Substitutions in a minibinder against a LacI family regulator

The target, a LacI family DNA-binding transcriptional regulator from Gammaproteobacteria (possibly one domain of it): MPGKLKMEEIASLTGYSVSTVSRVLSGKSYTSDRAREAIVRIARELGVLESMASGRLLINGIAVFAPERTFQGRGDIFYLEVTKGIAEASAPHNVWISYCGLEEQNADVKLFMEKASHKNINAIIIIGTDDSTIFKLASTLNKPCVLI

The starting minibinder, 89 residues long: MVRIRLEKMPGNRLEIEVYEVSPSGEEKLVYSMDALMATEEQKKAVFLFIVEITLIRLKQSGGSMSKEELKEMVRELLEELGIEYEELN

The predicted pose of the binder on its target:
Amino acid sequence: MPGKLKMEEIASLTGYSVSTVSRVLSGKSYTSDRAREAIVRIARELGVLESMASGRLLINGIAVFAPERTFQGRGDIFYLEVTKGIAEASAPHNVWISYCGLEEQNADVKLFMEKASHKNINAIIIIGTDDSTIFKLASTLNKPCVLI
Amino acid sequence: MVRIRLEKMPGNRLEIEVYEVSPSGEEKLVYSMDALMATEEQKKAVFLFIVEITLIRLKQSGGSMSKEELKEMVRELLEELGIEYEELN
């Protein structure tokens, strides 16, 4: 449970009462989904959230897939900057980030599944590919996935 | 799943589209915007926006979020980060 000053900060930033913030963070079910999501988001950004039902998925590890040229700085530099931003935002939370090359065409499906299914990977980010086979396989992993 | 589609535009702008993607691969546009990235500070804010929406969405995949809730979250984050943008819907 966060300390009083942190709960007051969350209440101020979300516009909800300290009582509502306390109920959400203690797991009580009589708050609205909108209030719960807003309070959880701010608590996560402030680094005070460790034990929520879905929060543990992002504490362990993220697998980031992109064409190899992206990691080498030979592709569109914009996507390399996105990967750097993810690493920087994740560093205060001790999140492990695994980088894996995955080409736009003829993607290595076996390599994708091997890396994405790893027990320490709780979330998947796929950058720069439109391969529908990869998207379908990602959906079978029952892990959060964002496509960029 | 969520897709964040990015396209560079003339005038140091970035078109950003946020889609909900069904298990069958069908995409439904949730939000479309055109963000200014003329300065290094503006570029950093836009990159941070993309990172933050990604991380927030990853952490909330176990709960439900309506299209309207996702759209409002995007708008709130844009304002929070001070991004100069134009909504394209």
């Amino acid at each position: 449970m966060p300390g009083k000053l942190k709960m007051e900060e969350i209440a101020s930033l979300t516009g909800y009462s300290v009582s509502t913030v306390s109920r959400v963070l203690s797991g009580k079910s009589y708050t609205s989904d909108r209030a719960r999501e807003a309070i959880v988001r701010i608590a996560r950004e402030l680094g005070v959230l460790e034990s929520m039902a879905s929060g543990r998925l992002l504490i362990n590890g993220i697998a980031v897939f992109a064409p190899e040229r992206t990691f080498q700085g030979r592709g569109d530099i914009f996507y390399l900057e996105v990967t750097k931003g993810i690493a920087e935002a994740s560093a205060p939370h001790n999140v492990w980030i695994s980088y894996c090359g995955l080409e736009e065409q003829n993607a290595d499906v076996k390599l994708f599944m091997e890396k994405a299914s790893h027990k320490n990977i709780n979330a998947i980010i796929i950058i720069g590919t439109d391969d529908s086979t990869i998207f379908k396989l990602a959906s079978t992993l029952n892990k959060p996935c964002v496509l960029i | 799943m969520v897709r964040i589609r990015l396209e560079k535009m003339p005038g140091n702008r970035l078109e950003i589209e946020v889609y909900e993607v069904s298990p069958s691969g069908e995409e439904k546009l949730v939000y479309s915007m055109d963000a200014l990235m003329a300065t290094e500070e503006q570029k950093k804010a836009v990159f941070l926006f993309i990172v933050e929406i990604t991380l927030i969405r990853l952490k909330q995949s176990g709960g439900s979020m309506s299209k309207e809730e996702l759209k409002e979250m995007v708008r709130e984050l844009l304002e929070e980060l001070g991004i100069e943008y134009e909504e394209l819907n």

The site had two main parts. The binder's first strand paired with the target strand carrying C145 to I148. The binder's first helix lay across target helix residues F78, E81, G85 and I86 and reached the strand residues A123, I125 and V146. Every structure and outcome here was computed, and none was measured.

1. The first candidate changed R to H at position 57 and M to F at position 73. Binder R57 had grazed target V146, while M73, in the second helix, had no regular partner on the target. The candidate ranked far worse than the start. No reliable bound arrangement emerged, which the sparse original contacts did not explain.

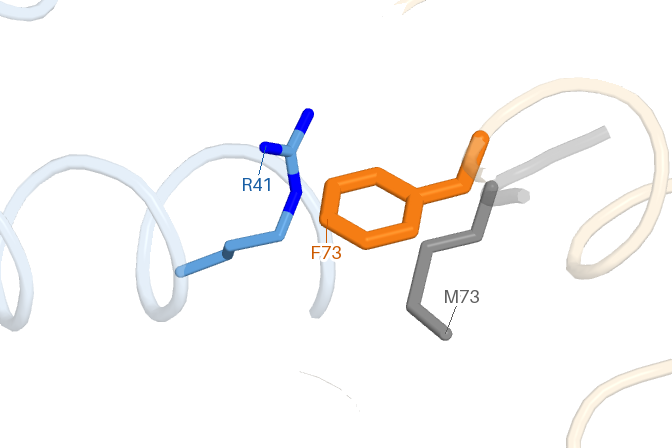
M to F at position 73, overlaid on the earlier pose near target R41, with the old side chain gray, the new one orange and target residues blue. Each close-up shows one of several predicted models, with close polar atoms joined by dashes; the description keeps to bonds found in a majority of the models.

2. Next came L to F at position 14 and M to Q at position 73. Binder L14, in the second strand, had rested against target F78. The modelled interface deteriorated. F14 still met F78 and Q73 stayed off the target, but the binder moved. Its E52 gained a hydrogen bond to target H93, while its K8 lost F78 and its T54 lost I125. The larger ring may have crowded F78, though it was not tested alone.

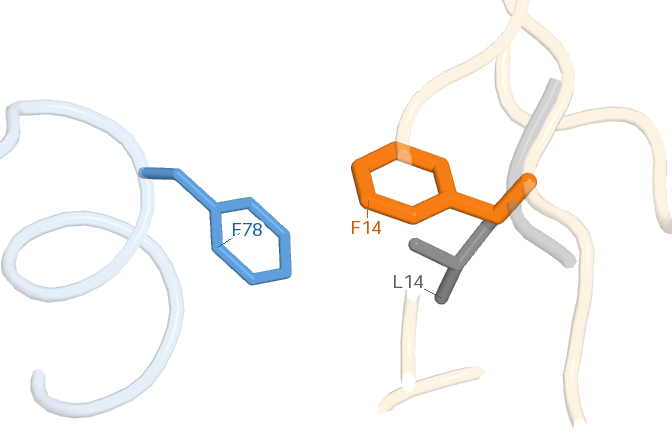
L to F at position 14 beside target F78, with the old binder overlaid on the new pose.

3. This candidate combined L to V at position 6 with L to R at position 55. Binder L6 had contacted target F78 and I148, and L55 had brushed target I62, A89 and S90. It scored far below the start, with no dependable placement. Either shortening a packed side chain or bringing a charge to a mostly nonpolar patch could have been responsible.

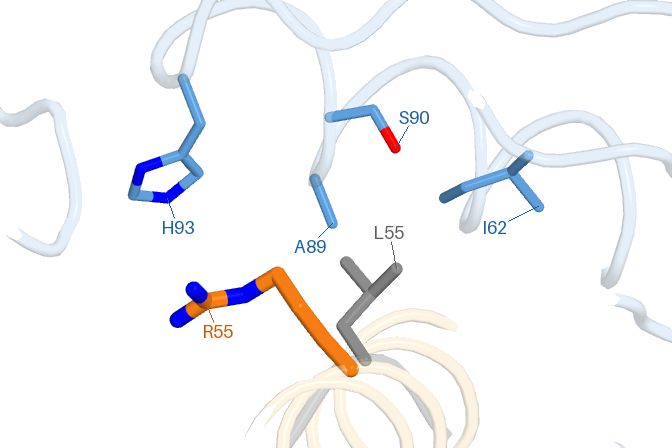
L to R at position 55, with target I62, A89, S90 and H93.

4. The first strand received V to I at position 2 and R to I at position 3. Binder V2 had made a backbone hydrogen bond with target L147, and R3 had lain against target F135 and L147. The pair was predicted to bind worse. In a shifted pose, I2 bonded to the C145 backbone instead, and I3 kept only L147. Isoleucine suits strands, but perhaps lacked arginine's reach here.

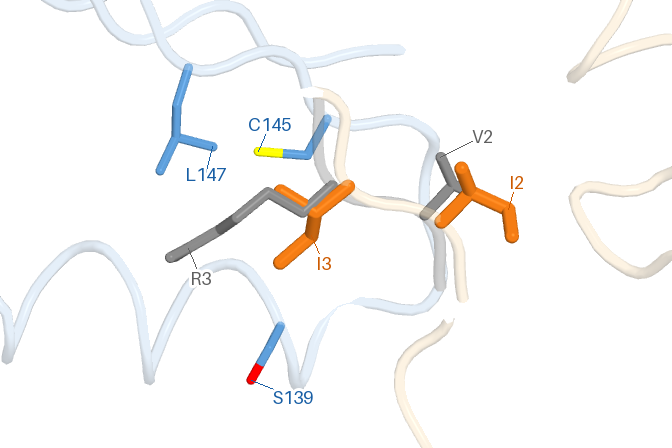
V to I at position 2 and R to I at position 3, with target S139, C145 and L147.

5. A single substitution, V to M at position 51, altered a first-helix residue that had sat against target G85 and I86. It ranked worse. The binder moved, and M51 contacted target I62 and A89 instead. Glycine leaves a helix backbone exposed for close approach, so a long side chain facing G85 probably did not fit.

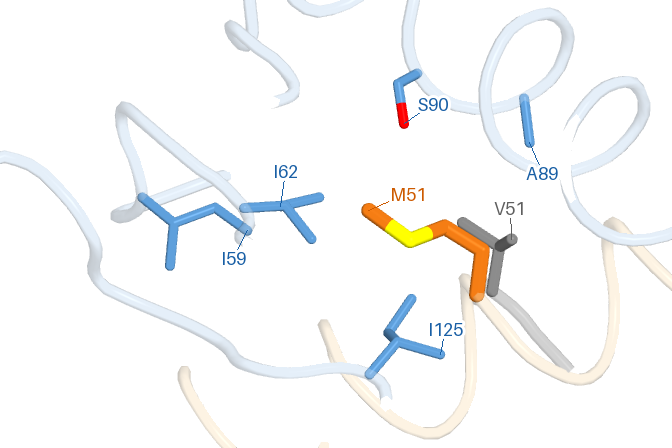
V to M at position 51, with target I59, I62, A89, S90 and I125.

6. Here the substitutions were R to V at position 3 and L to N at position 55. The old residues had touched target F135 and L147 and, lightly, target I62, A89 and S90, respectively. The modelled interface deteriorated sharply. V3 kept both partners, but the binder was repositioned and N55 only skimmed target L58 and I59. That made the polar asparagine the likelier suspect, without isolating it.

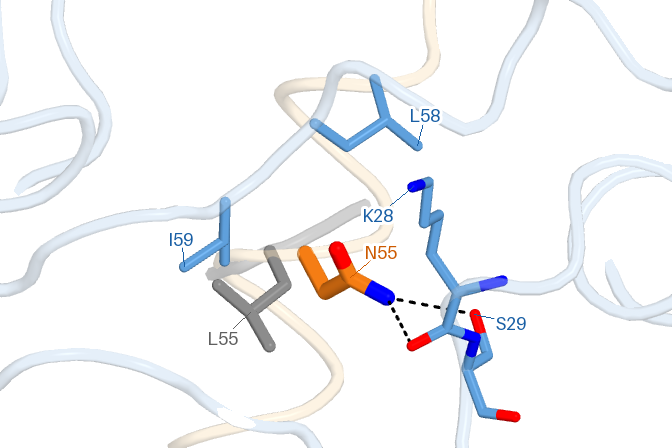
L to N at position 55, with target K28, S29, L58 and I59.

7. The next pair was I to L at position 56 and M to L at position 73. Neither binder residue had touched the target consistently. The candidate scored far below the start and could not be placed with confidence. Contacts offered no explanation, although the packing of the binder's own helices might have changed.

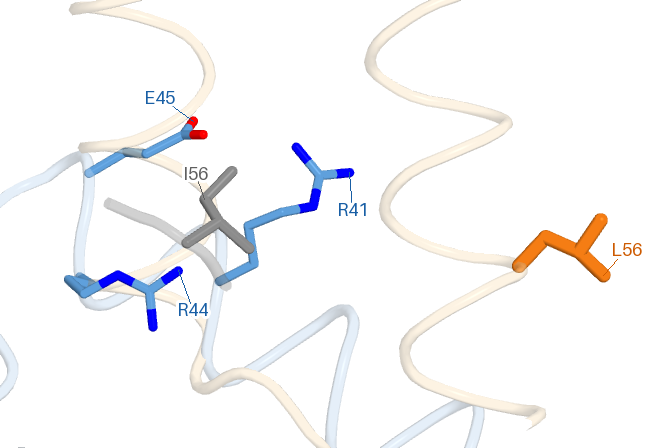
I to L at position 56, overlaid on the earlier pose, with target R41, R44 and E45.

8. The first helix received R to N at position 57 and L to M at position 58. Binder R57 had been marginal, whereas L58 had nestled among target A123, I125, P144, C145 and V146. Predicted binding got worse. After a change of pose, N57 brushed target P144 and C145, and M58 met N122, A123 and P144. Unbranched methionine seemed to fill this hydrophobic pocket less well.

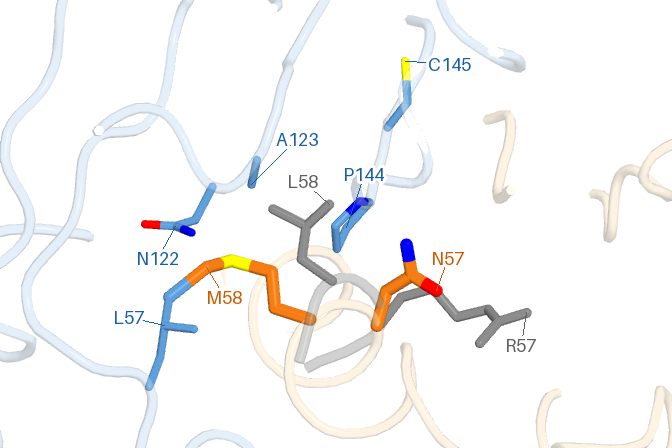
R to N at position 57 and L to M at position 58, with target N122, A123, P144 and C145.

9. This candidate carried R to A at position 3 and Q to R at position 60. Binder R3 had covered target F135 and L147, while Q60 had no lasting contact. It ranked far worse, and no convincing complex formed. Alanine may have left that hydrophobic surface bare, but the added charge at 60 could also have mattered.

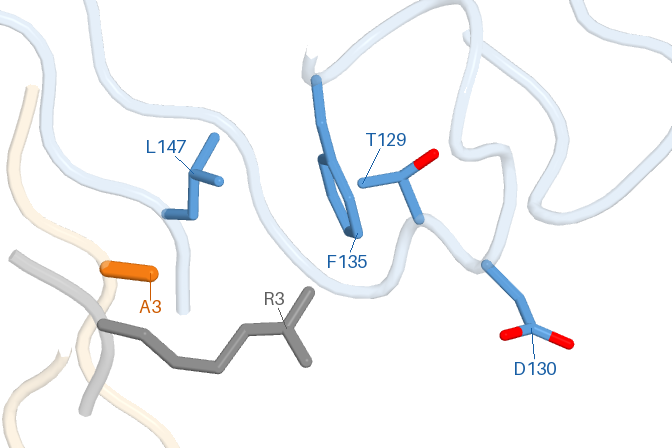
R to A at position 3, with target T129, D130, F135 and L147.

10. F to Q at position 47 was tried alone. The binder's ring had lain against target F78 and E81. The modelled interface improved, and this became the working design. Q47 kept both partners as the binder resettled. Binder L6 gained target Y79, K43 gained F78 and V51 gained V82, although K8 lost F78. The slimmer, flexible side chain may have let the helix seat more comfortably.

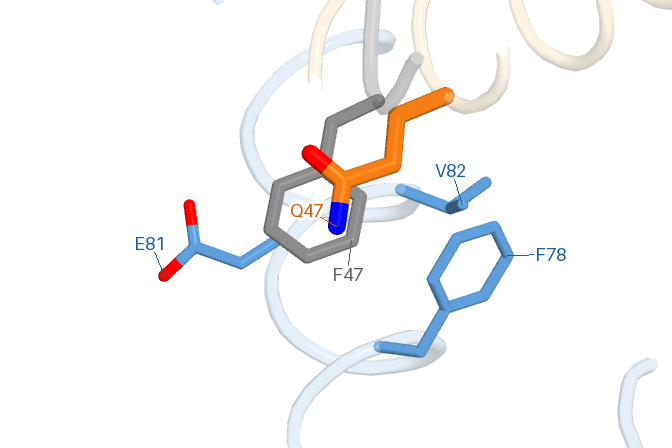
F to Q at position 47, with target F78, E81 and V82.

11. Q to F at position 47 was then paired with T to I at position 54. Binder Q47 had contacted target F78 and E81, and T54 had contacted target I125 and V146. The candidate scored below the working design. I54 added target I148, but in the altered pose F47 kept only E81. Binder M37 and K43 also lost target F78, while K8 regained it. Undoing the previous gain could have explained the decline, leaving isoleucine's effect unclear.

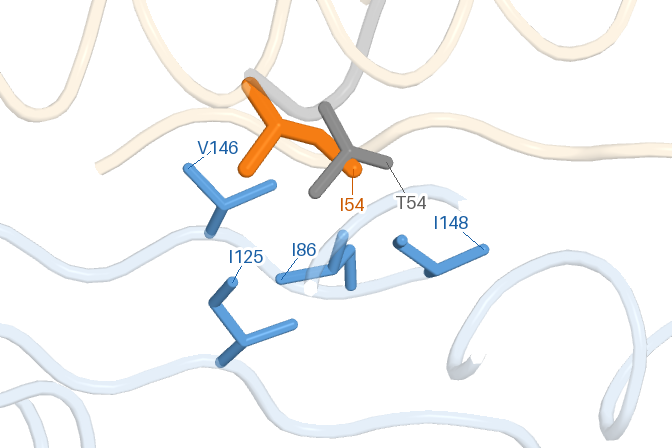
T to I at position 54, with target I86, I125, V146 and I148.

12. E to W at position 52 replaced a binder residue that had only grazed target D33. It was predicted to be harmless but no help, and was not kept. W52 leaned on target V48 and L49 as the binder moved. Contacts formed with target I148 and P144, while those with Y30 and one with V146 disappeared. The gains and losses apparently cancelled.

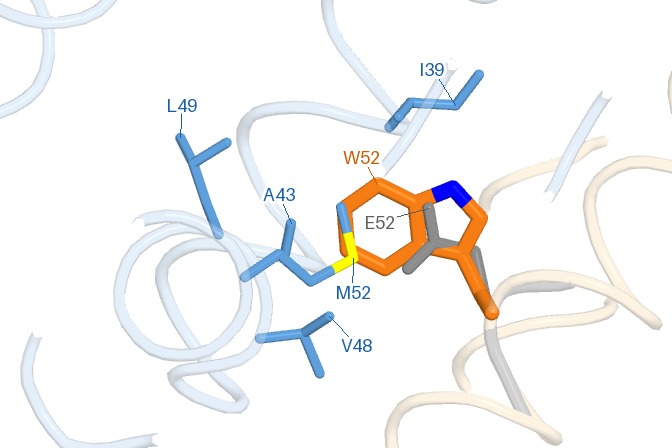
E to W at position 52, with target I39, A43, V48, L49 and M52.

13. The next substitutions were R to Y at position 3 and Q to T at position 47. In the working design, R3 had formed a salt bridge with target D130 and touched L147, and Q47 had met target F78 and E81. The candidate ranked far worse, with no trustworthy pose. Tyrosine could not supply the charge, and short, branched threonine suits helices poorly, so either might have contributed.

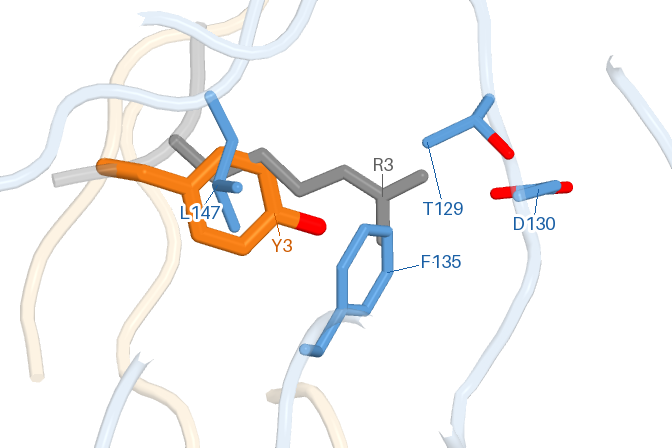
R to Y at position 3, overlaid on the earlier pose, with target T129, D130, F135 and L147.

14. This candidate had K to L at position 43 and L to V at position 58. Binder K43 had touched target F78, and L58 had occupied the pocket between target I125 and V146. It was predicted to bind much worse. L43 retained F78, but V58 reached only A123 and I125. The binder moved, losing other contacts with target F78, V82 and Y30. Valine was probably too short to span the pocket.

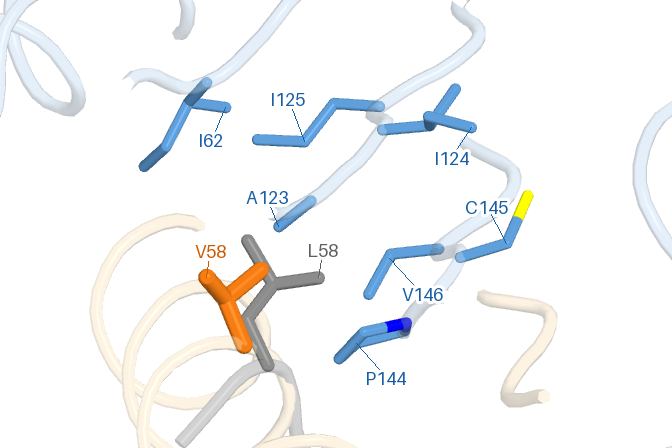
L to V at position 58, with target A123, I125, P144, C145 and V146.

15. The second helix received L to T at position 77 and E to K at position 80. Binder L77 had brushed target S32, while E80 had hydrogen-bonded to S32 and formed a salt bridge with target R34. The candidate scored far above the working design and replaced it. Neither new residue held a target contact, and the binder also let go of target Y30. Meanwhile binder V46 gained target F78, Q47 gained V82 and K59 gained M52. Releasing the peripheral patch may have favored the main site, though neither substitution could be credited alone.

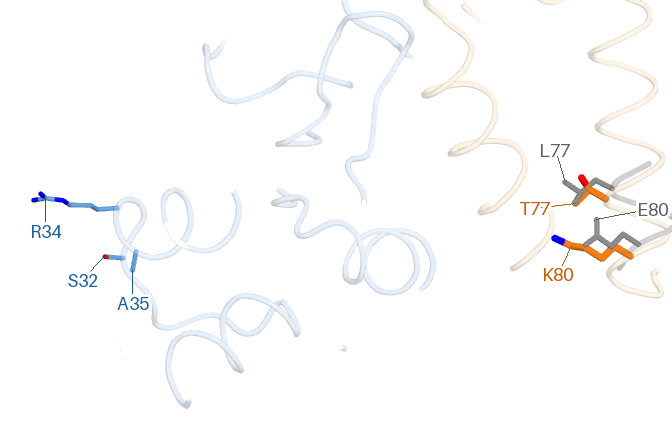
L to T at position 77 and E to K at position 80, with target S32, R34 and A35.

16. Q to F at position 47 came with V to G at position 51. Binder Q47 had contacted target F78, E81 and V82, and V51 had contacted target V82, G85 and I86. The pair was predicted to be helpful and was carried forward. F47 kept the same partners, and G51 just skimmed target G85, I86 and A89. Binder L6 and K8 gained target F78 and L48 gained E88, although contacts with target D130, F135 and Y79 were lost. Phenylalanine had ranked below glutamine alongside V51, so glycine may have made room for the helices to settle around the ring.

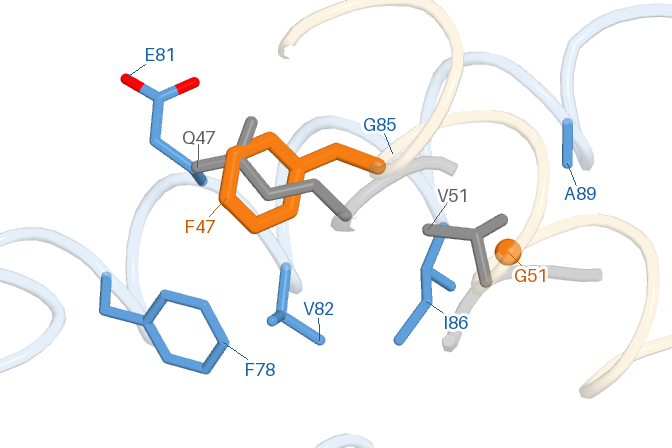
Q to F at position 47 and V to G at position 51, with target F78, E81, V82, G85, I86 and A89.

17. I to Y at position 50 was combined with L to I at position 58. Binder I50 had lightly touched target V82 and I148, while L58 still filled its pocket. The modelled interface deteriorated greatly. Y50 pressed more firmly on the same partners, but I58 met only target I62 and A123. The displaced binder gained a salt bridge to target E88, yet its L6 lost I148 and its K8 lost F78. Tyrosine's bulk or isoleucine's different branching could have unseated the helix.

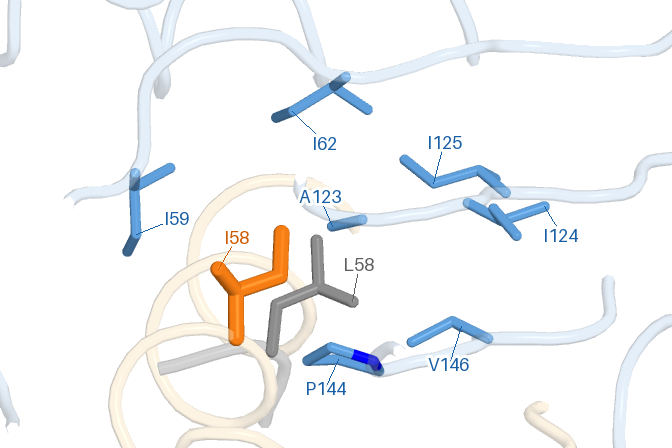
L to I at position 58, with target I62, A123, I125, P144 and V146.

18. This candidate made F to Y at position 47 and K to R at position 59. Binder F47 had lain against target F78, E81 and V82, and K59 against target M52. It ranked about level, so the working design stood. Y47 kept the same partners. R59 contacted target I59, hydrogen-bonded to H93 and made a backbone hydrogen bond with L57. These extra polar contacts brought no evident net gain, perhaps because they competed with water.

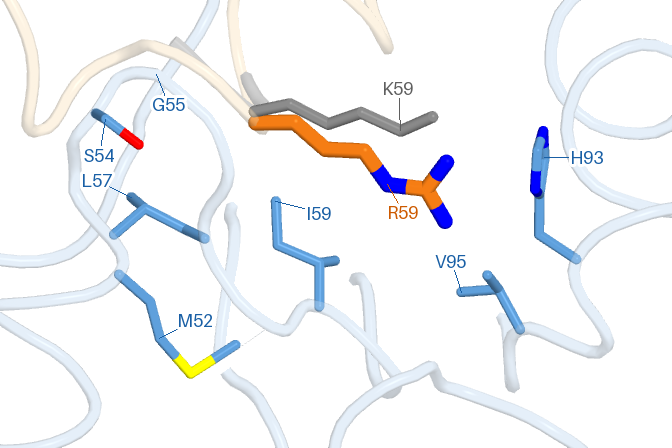
K to R at position 59, with target M52, L57, I59 and H93.

The best design overall was candidate 16, which ranked far above the start and had a confidently predicted interface. With position 47 back at phenylalanine, its net substitutions were V to G at position 51, L to T at position 77 and E to K at position 80.

Its sequence: MVRIRLEKMPGNRLEIEVYEVSPSGEEKLVYSMDALMATEEQKKAVFLFIGEITLIRLKQSGGSMSKEELKEMVRETLEKLGIEYEELN

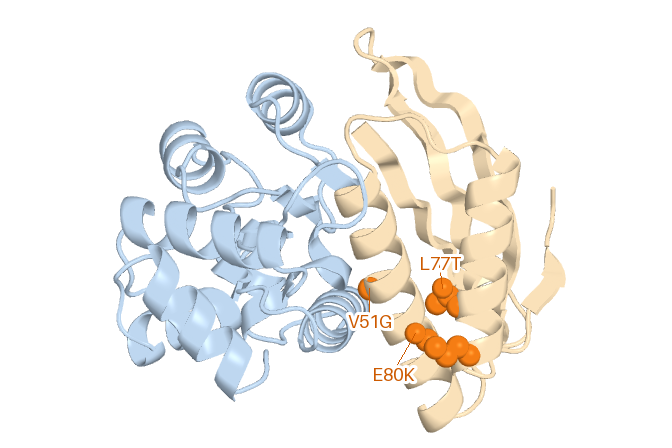
The whole final complex, with the target pale blue, the binder pale orange and side chains that differ from the start as orange spheres.

For this target, the predictions favored a paired strand next to a closely seated helix. Binder positions 2 and 4 supplied backbone hydrogen bonds to target C145 and L147. Arginine at 3 was worth keeping, since every candidate replacing it ranked worse, though always with a second substitution. Binder L6, K8 and L14 gathered around target F78, with K8 also forming a salt bridge to target D76.

On the binder's helix, the predictions favored leucine at 58 for the pocket formed by target A123, I125, P144, C145 and V146. Methionine, valine and isoleucine each lost part of that pocket, again in paired substitutions. Binder T54 and L55 extended the packing, and candidates with arginine or asparagine at 55 fared badly. Position 51, facing target G85, appeared to need a small residue, with methionine one to avoid. Position 47 depended on context: glutamine did better beside V51, while phenylalanine or tyrosine served beside G51.

Finally, the predictions favored leaving the patch around target Y30, S32 and R34 alone. The largest gain came as the binder gave up its contacts there, including a salt bridge, while new contacts from binder positions 52 and 59 brought no net improvement.